The target is a bacterial GIY-YIG domain-containing protein.

Target sequence: MPNNERATAENLHHVYILKCSDGKSYTGCTNNLSNRLARHRKGQVHFTKSRLPVELITYITFNDKYKAYQFEKYLKSGSGRAFMNKRLI

Starting antibody Fv, with the heavy chain (HC) and light chain (LC) each numbered sequentially: VH: EVQLVESGGGLVQPGGSLRLSCAASGFTIDDDTMHWVRQATGKGLEWVSGIDTTGATDYPDSVKGRFTISRENAKNSLYLQMNSLRAGDTAVYYCARFESFMEDDGYEYDVWGQGTTVTVSS VL: DIQMTQSPSTLSASVGDRVTITCRASQSIDDELAWYQQKPGKAPKLLIYKASTLQSGVPSRFSGSGSGTEFTLTISSLQPDDFATYYCKQEYSDITFGQGTKVEIK

Computed backbone of the complex, before any changes:
């Protein structure tokens, strides 16, 4: 049991939403949110480097990589963008 | 079947303008990040514009201020308005879908059009 | 700007040969490198992403390796369909392509 928390954290997938300086959001998915946010803030992510600073609005955690990916794809769709704008940001 | 078809290329004088179109079928163009990538004859590929699912746009310094990417959901189409054209803009222009892969925000071009040729010449 | 330098510029090979193409980045790009194949008159096609992950439908004779600044595309046994130009691409902080490597019939 002692390794369960560490293994669980490494298997977690986070769908995250940033507020960018242009007032628009960015949606991504990662298994290491702190490292990914650091890259965004350092200007090392193509889609956000010209839109700094960024602010983490929220994130949703999954224990299934496929489910996290499908949710990211959903949030980028027309109906998912409407849901995100109304309920998540 | 997912397809992208570019049109609107042609011969234009330096300083002129041209609007490229890219018609998408098999997917909704607003649901994916879309890019324009160009290739001069016998040269490598160069990214020249992108638009994401929120409508945020980006450009390299070489075209910033001269090129504008947009899209129109009703026609399922992507556009590139090119102004103040220079000889160095002569290339085949591709539209491409910049698809998310399940690899830590990895994105790559999974669908390309066949390209449309822009020639900037006196 | 991260510059991508490919070598060789042109490579002559026979069917069945093992082919190796190298891509060097001007600074570390971790594993954020992809390989594309382009045949004359056609758009590029994605082969490998994240340095070593094979795209769906790409033959297993293609493989990629490397991280940081040095990357390699290998074709274990060249087939007639593999004569093409190959490009590396990075997305670490901007999007840049290598200048290409043309693989020709010997």
């Amino acid at each position: 049991m002692p390794n369960n928390e560490r293994a669980t954290a490494e298997n977690l997938h986070h769908v995250y939403i940033l507020k960018c300086s242009d007032g628009k959001s960015y949606t991504g998915c990662t298994n290491n949110l702190s490292n990914r946010l650091a890259r965004h803030r350092k200007g090392q992510v193509h889609f956000t480097k010209s839109r700094l600073p960024v602010e983490l609005i929220t994130y949703i955690t999954f224990n299934d990589k496929y489910k996290a990916y499908q949710f990211e794809k959903y949030l980028k769709s027309g109906s998912g963008r409407a849901f995100m704008n109304k309920r998540l940001i | 079947e997912v397809q992208l078809v570019e049109s609107g290329g042609g011969l234009v004088q330096p300083g002129g303008s041209l609007r490229l179109s890219c018609a998408a079928s098999g997917f909704t163009i607003d649901d994916d990040t879309m890019h324009w990538v160009r290739q001069a004859t016998g040269k490598g590929l160069e990214w020249v514009s992108g638009i994401d699912t929120t409508g945020a746009t980006d450009y390299p310094d070489s075209v910033k201020g001269r090129f504008t990417i947009s899209r129109e959901n009703a026609k399922n189409s992507l556009y590139l308005q090119m102004n103040s054209l220079r000889a160095g803009d002569t290339a085949v222009y591709y539209c491409a879908r910049f698809e998310s892969f399940m690899e830590d925000d990895g994105y790559e071009y999974d669908v390309w059009g066949q390209g449309t040729t822009v020639t900037v010449s006196s | 700007d991260i510059q991508m330098t490919q070598s060789p510029s042109t490579l002559s090979a026979s069917v069945g040969d093992r082919v190796t193409i190298t891509c060097r980045a001007s600074q570390s790009i971790d594993d954020e490198l992809a390989w594309y194949q382009q045949k004359p008159g056609k758009a590029p096609k994605l082969l490998i992403y994240k340095a070593s992950t094979l795209q769906s439908g790409v033959p297993s004779r293609f493989s990629g390796s490397g991280s940081g600044t040095e990357f390699t595309l290998t074709i274990s046994s060249l087939q007639p369909d593999d004569f093409a130009t190959y490009y590396c691409k990075q997305e670490y902080s901007d999007i840049t392509f290598g200048q290409g490597t043309k693989v020709e019939i010997k």

Every structure and every shift in binding described here is a prediction, with no measurement behind it.

The first variant changes HC T to A at position 54 and G to S at position 55, and computed binding goes up. Position 54, in CDR-H2, only grazes target K24 and S25 either way, and position 55 keeps its backbone hydrogen bond to target K24. What is new is that neighboring HC A56 rests against target R51, so the loop may be settling more snugly. This variant becomes the parent.

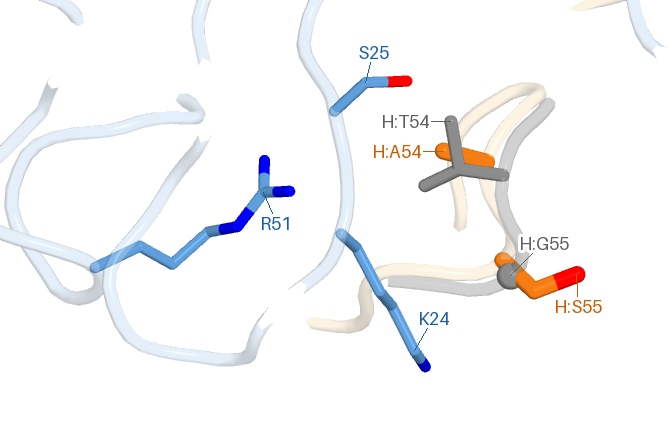
HC T to A at position 54 and G to S at position 55 beside target K24, S25 and R51, with old side chains gray, new ones orange and target residues blue. Throughout, dashed lines are the polar contacts of just the one model drawn; a bond that most other predictions lack is treated as absent in the text.

With HC H to M at position 35 and D to V at position 52, predicted affinity decreases sharply. No reliable bound arrangement emerges. In the parent, HC D52 lies against target F47 and forms a salt bridge with target R51. Valine cannot supply that charge, though the methionine may share the blame.

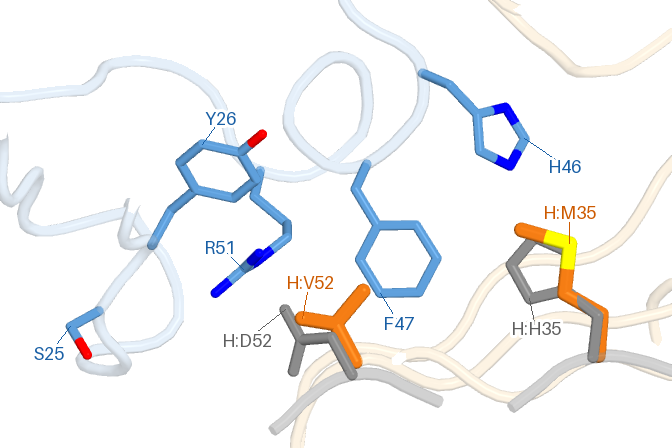
HC H to M at position 35 and D to V at position 52, overlaid on the parent's pose with target S25, Y26, H46, F47 and R51.

Changing HC G to R at position 50 and D to Y at position 105 is computed to be highly unfavorable. The arginine gains hydrogen bonds to target H46 and F47, and the tyrosine gains one to target H13. These apparently cannot replace what HC D105 provides from CDR-H3: a salt bridge with target R36 and hydrogen bonds to target Y16 and C29.

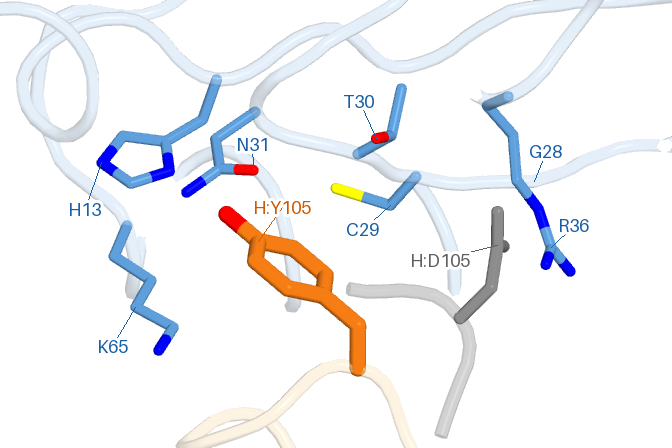
HC D to Y at position 105, with target H13, G28, C29, T30, N31, R36 and K65.

Next come HC D to Q at position 31 and H to I at position 35, and computed binding drops steeply. In CDR-H1, D31 pairs with target R81 and hydrogen bonds to the backbone of target G78. Neutral glutamine gives up both and leans on target K73, while isoleucine loses the histidine's faint contact with target H46 and F47. New salt bridges elsewhere do not appear to compensate.

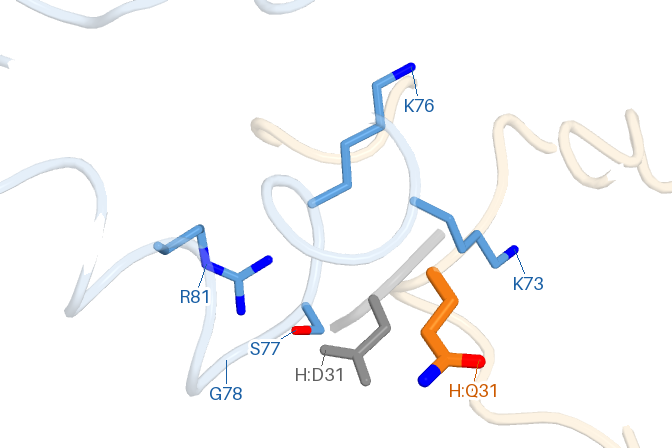
HC D to Q at position 31, with target K73, K76, S77, G78 and R81.

A variant with HC I to L at position 29 and LC E to Y at position 91 is expected to be a weaker binder. Neither original residue touches the target consistently, and the tyrosine adds packing against target H46. The contacts do not explain the decline.

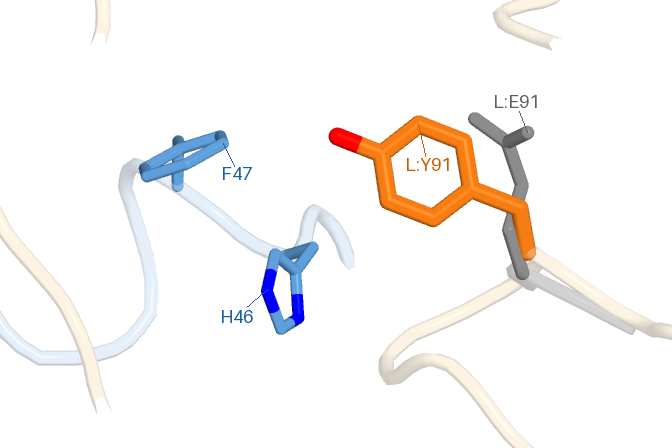
LC E to Y at position 91, with target H46 and F47.

HC D to N at position 32 and S to V at position 100 leave predicted affinity about level. Asparagine forfeits a salt bridge with target K73. Valine keeps the backbone hydrogen bond to target Y69 and adds nonpolar contact there, although HC E99 loses its bond to that tyrosine. Gains and losses may cancel, and the parent stays.

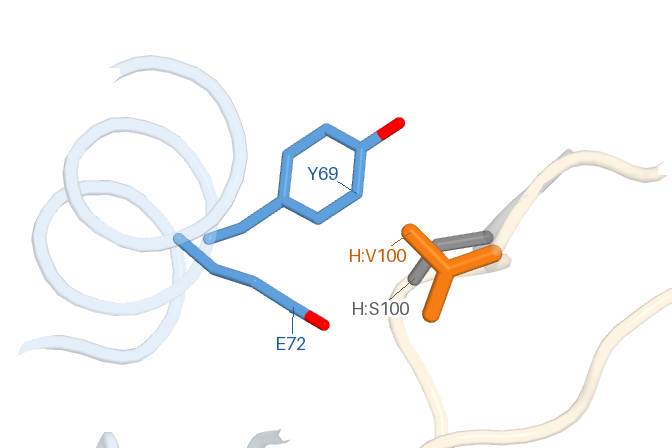
HC S to V at position 100, with target Y69 and E72.

After HC S to E at position 55 and D to L at position 105, computed binding goes down. Position 55 still holds target K24 through its backbone. Leucine, although similar in shape to aspartate, has no charge or polar side-chain atoms, and the links to target Y16, C29 and R36 vanish. That loss is the likelier cause.

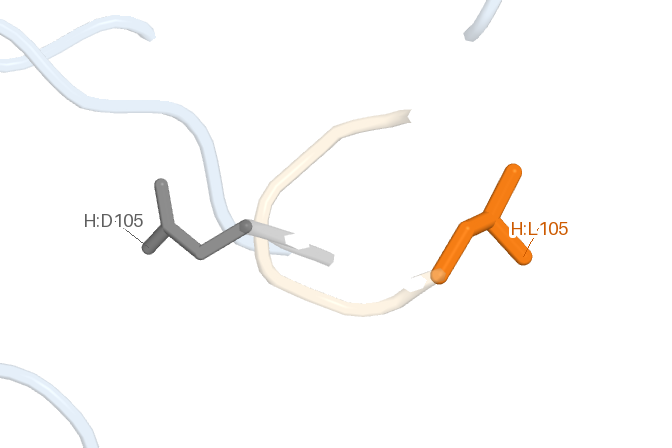
HC D to L at position 105, with the parent overlaid on the variant's pose.

With HC S to A at position 100 and E to Q at position 103, predicted affinity increases. Both positions actually shed contacts: a backbone hydrogen bond to target Y69 and a salt bridge with target K65, respectively. Nearby HC D104, however, now hydrogen bonds to target H13 and Y69 and sits against the tyrosine, which HC E99 releases. A rearranged CDR-H3 may account for the gain. Both changes carry forward into the new parent.

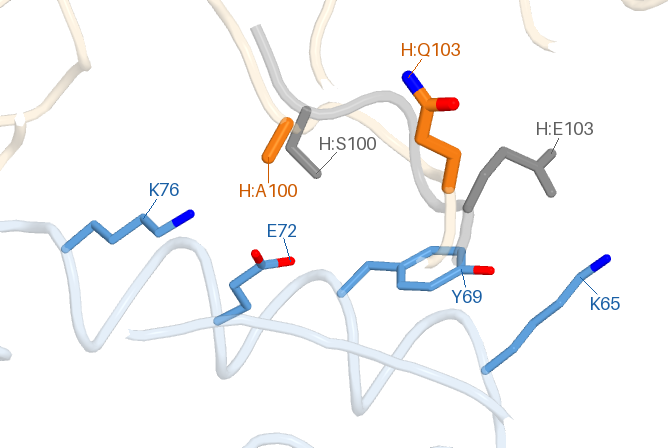
HC S to A at position 100 and E to Q at position 103, with target K65, Y69, E72 and K76.

The pairing of HC T to S at position 33 with M to P at position 102 is computed to be unfavorable. Serine, a methyl group smaller, only skims target F47. Proline still meets target Y66 and Y69, but HC D104 loses its hold on the latter, perhaps because proline constrains the loop's backbone.

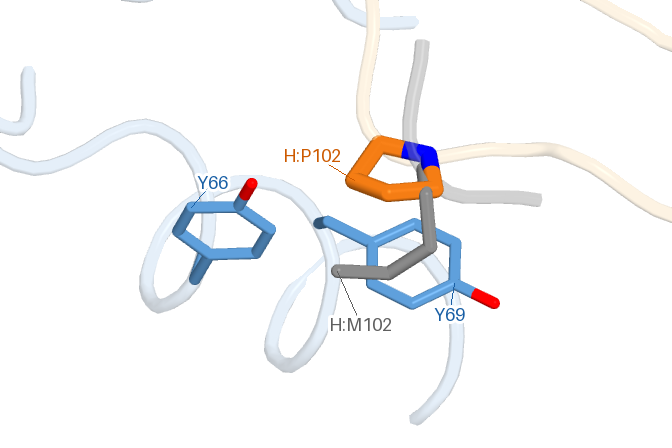
HC M to P at position 102, with target Y66 and Y69.

When HC M to P at position 102 comes with HC I to L at position 29, computed binding also falls. Position 29 still makes no lasting contact. Proline here reaches target Y69 but misses Y66, and HC D104 again stops packing against target Y69.

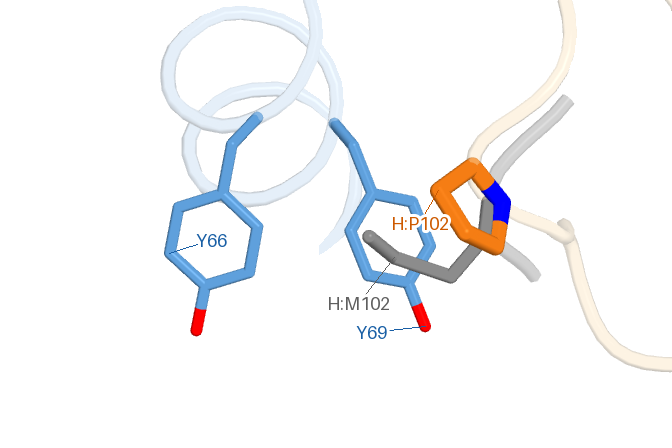
HC M to P at position 102, beside target Y66 and Y69.

Combining HC M to P at position 102 with LC E to D at position 91 lowers predicted affinity. The aspartate merely brushes target R39. Proline touches both target tyrosines, yet HC D104 loses its bonds to target H13 and Y69. Proline is never tested alone, but the recurring disturbance at HC D104 suggests it suits this loop poorly.

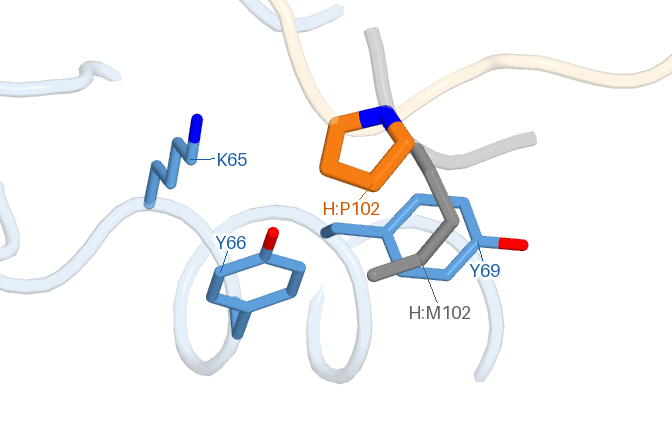
HC M to P at position 102, with target K65, Y66 and Y69.

HC T to Y at position 33 and E to W at position 99 give what is expected to be a much weaker binder. The complex cannot be modelled with confidence. In the parent, the threonine sits against target F47 and the glutamate just reaches target K73, so there may be no room for two large aromatic side chains.

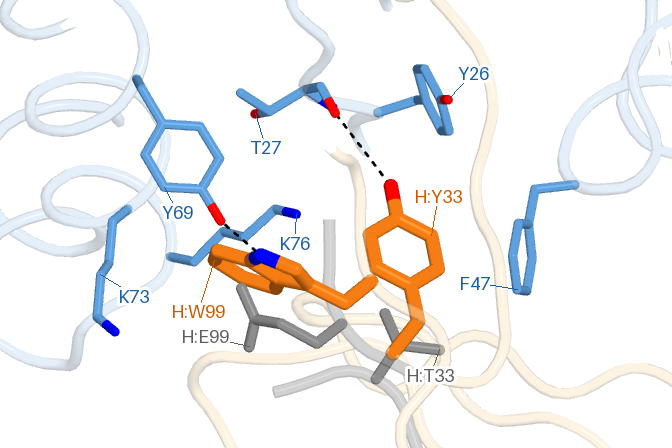
HC T to Y at position 33 and E to W at position 99, with target Y26, T27, F47, Y69, K73 and K76.

Changing HC S to G at position 55 and Q to S at position 103 is computed to be unfavorable. Glycine preserves the backbone bond to target K24, while serine loses a faint contact with target Y69. More telling, perhaps, HC D104 loses its hydrogen bonds to target H13 and Y69 and its packing against target T30.

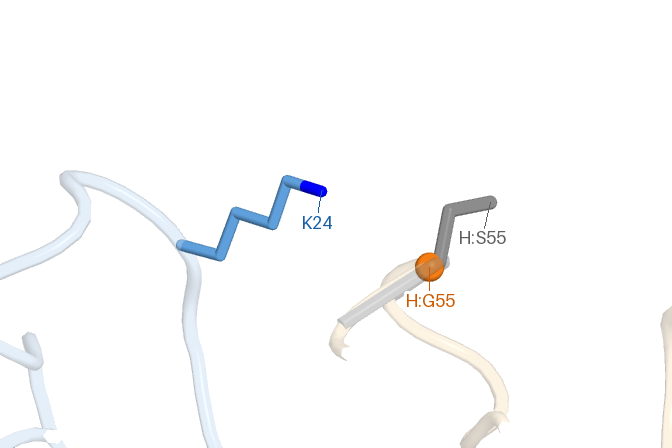
HC S to G at position 55, with target K24.

For HC T to S at position 53 with LC E to T at position 32, computed binding goes down. Serine stays against target K76 and even adds a backbone bond to target R81. The more plausible cost is in CDR-L1, where short, neutral threonine cannot maintain glutamate's salt bridge with target R39.

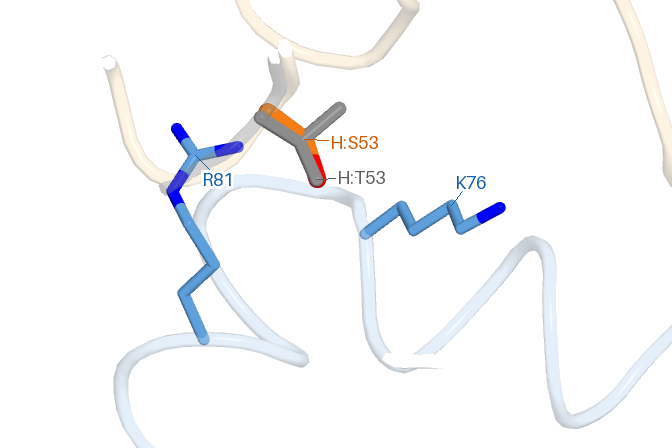
HC T to S at position 53, with target K76 and R81.

With HC Y to F at position 107 and LC Y to D at position 92, predicted affinity decreases greatly. The variant finds no convincing position on the target. Phenylalanine lacks the hydroxyl that HC Y107 can offer target K76, and aspartate lacks the broad ring that LC Y92 lays against target R39 and Q44. Either loss could matter.

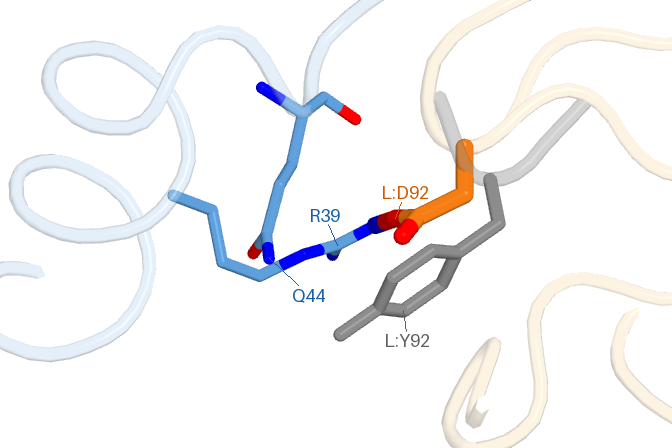
LC Y to D at position 92, with target R39 and Q44.

HC D to S at position 30 and F to I at position 98 send computed binding far down. The bound structure is too uncertain to read. In the parent, HC D30 bonds through its backbone to target R81, and HC F98 meets target F47. The changes may disrupt that aromatic pairing and remove helpful negative charge near the arginine.

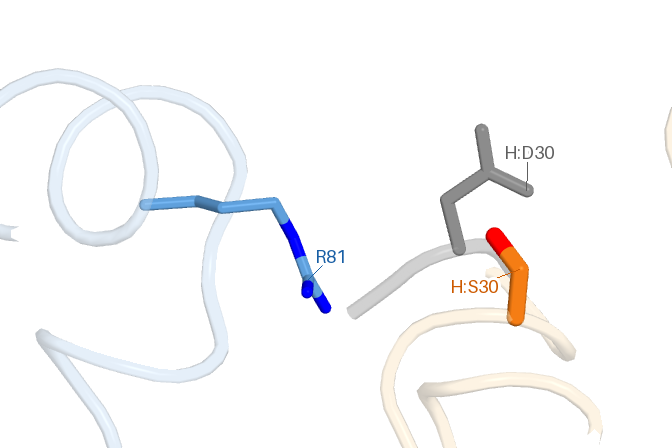
HC D to S at position 30, with target R81.

Changing HC D to E at both position 30 and position 52 is computed to be strongly unfavorable. HC E30 gains a salt bridge with target R81, but HC E52 rests on target F47 without bridging to R51, and HC S55 lets go of target K24. With charge unchanged, side-chain length appears to matter.

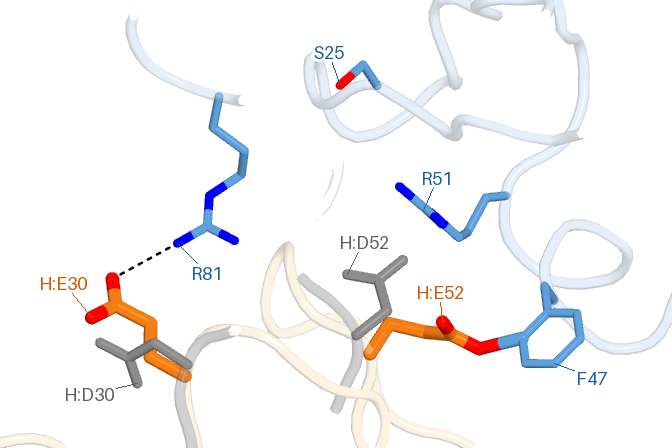
HC D to E at positions 30 and 52, with target S25, F47, R51 and R81.

The best design overall carries four HC changes: T to A at position 54, G to S at position 55, S to A at position 100 and E to Q at position 103. It is expected to be a stronger binder than the starting antibody, and its interface is modelled with moderate confidence.

Final sequence: VH: EVQLVESGGGLVQPGGSLRLSCAASGFTIDDDTMHWVRQATGKGLEWVSGIDTASATDYPDSVKGRFTISRENAKNSLYLQMNSLRAGDTAVYYCARFEAFMQDDGYEYDVWGQGTTVTVSS VL: DIQMTQSPSTLSASVGDRVTITCRASQSIDDELAWYQQKPGKAPKLLIYKASTLQSGVPSRFSGSGSGTEFTLTISSLQPDDFATYYCKQEYSDITFGQGTKVEIK

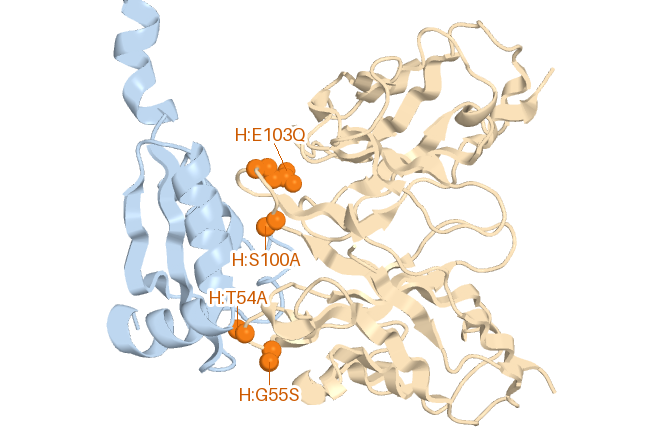
The final complex, with the target pale blue, the binder pale orange and side chains that differ from the start as orange spheres.

The predictions favor a binder that meets this target's arginines with acidic side chains: HC D31 for target R81, HC D52 for target R51, HC D105 for target R36 and LC E32 for target R39. Around these they favor aromatic and nonpolar packing. HC T33, F98 and Y107 surround target F47, HC W47 and LC I95 meet target H46, and LC Y92 covers target R39 and Q44. In CDR-H3, flexible M102 spans target Y66 and Y69, while A100 with Q103 seems to let D104 reach target H13 and Y69. In CDR-H2, the small pair A54 and S55 is preferred.

Because the changes come in pairs, each single-position lesson is an inference. Still, the predictions argue against neutralizing those arginine-facing acids, lengthening HC D52, putting proline at HC position 102, crowding HC positions 33 and 99, or removing the aromatic rings at the interface.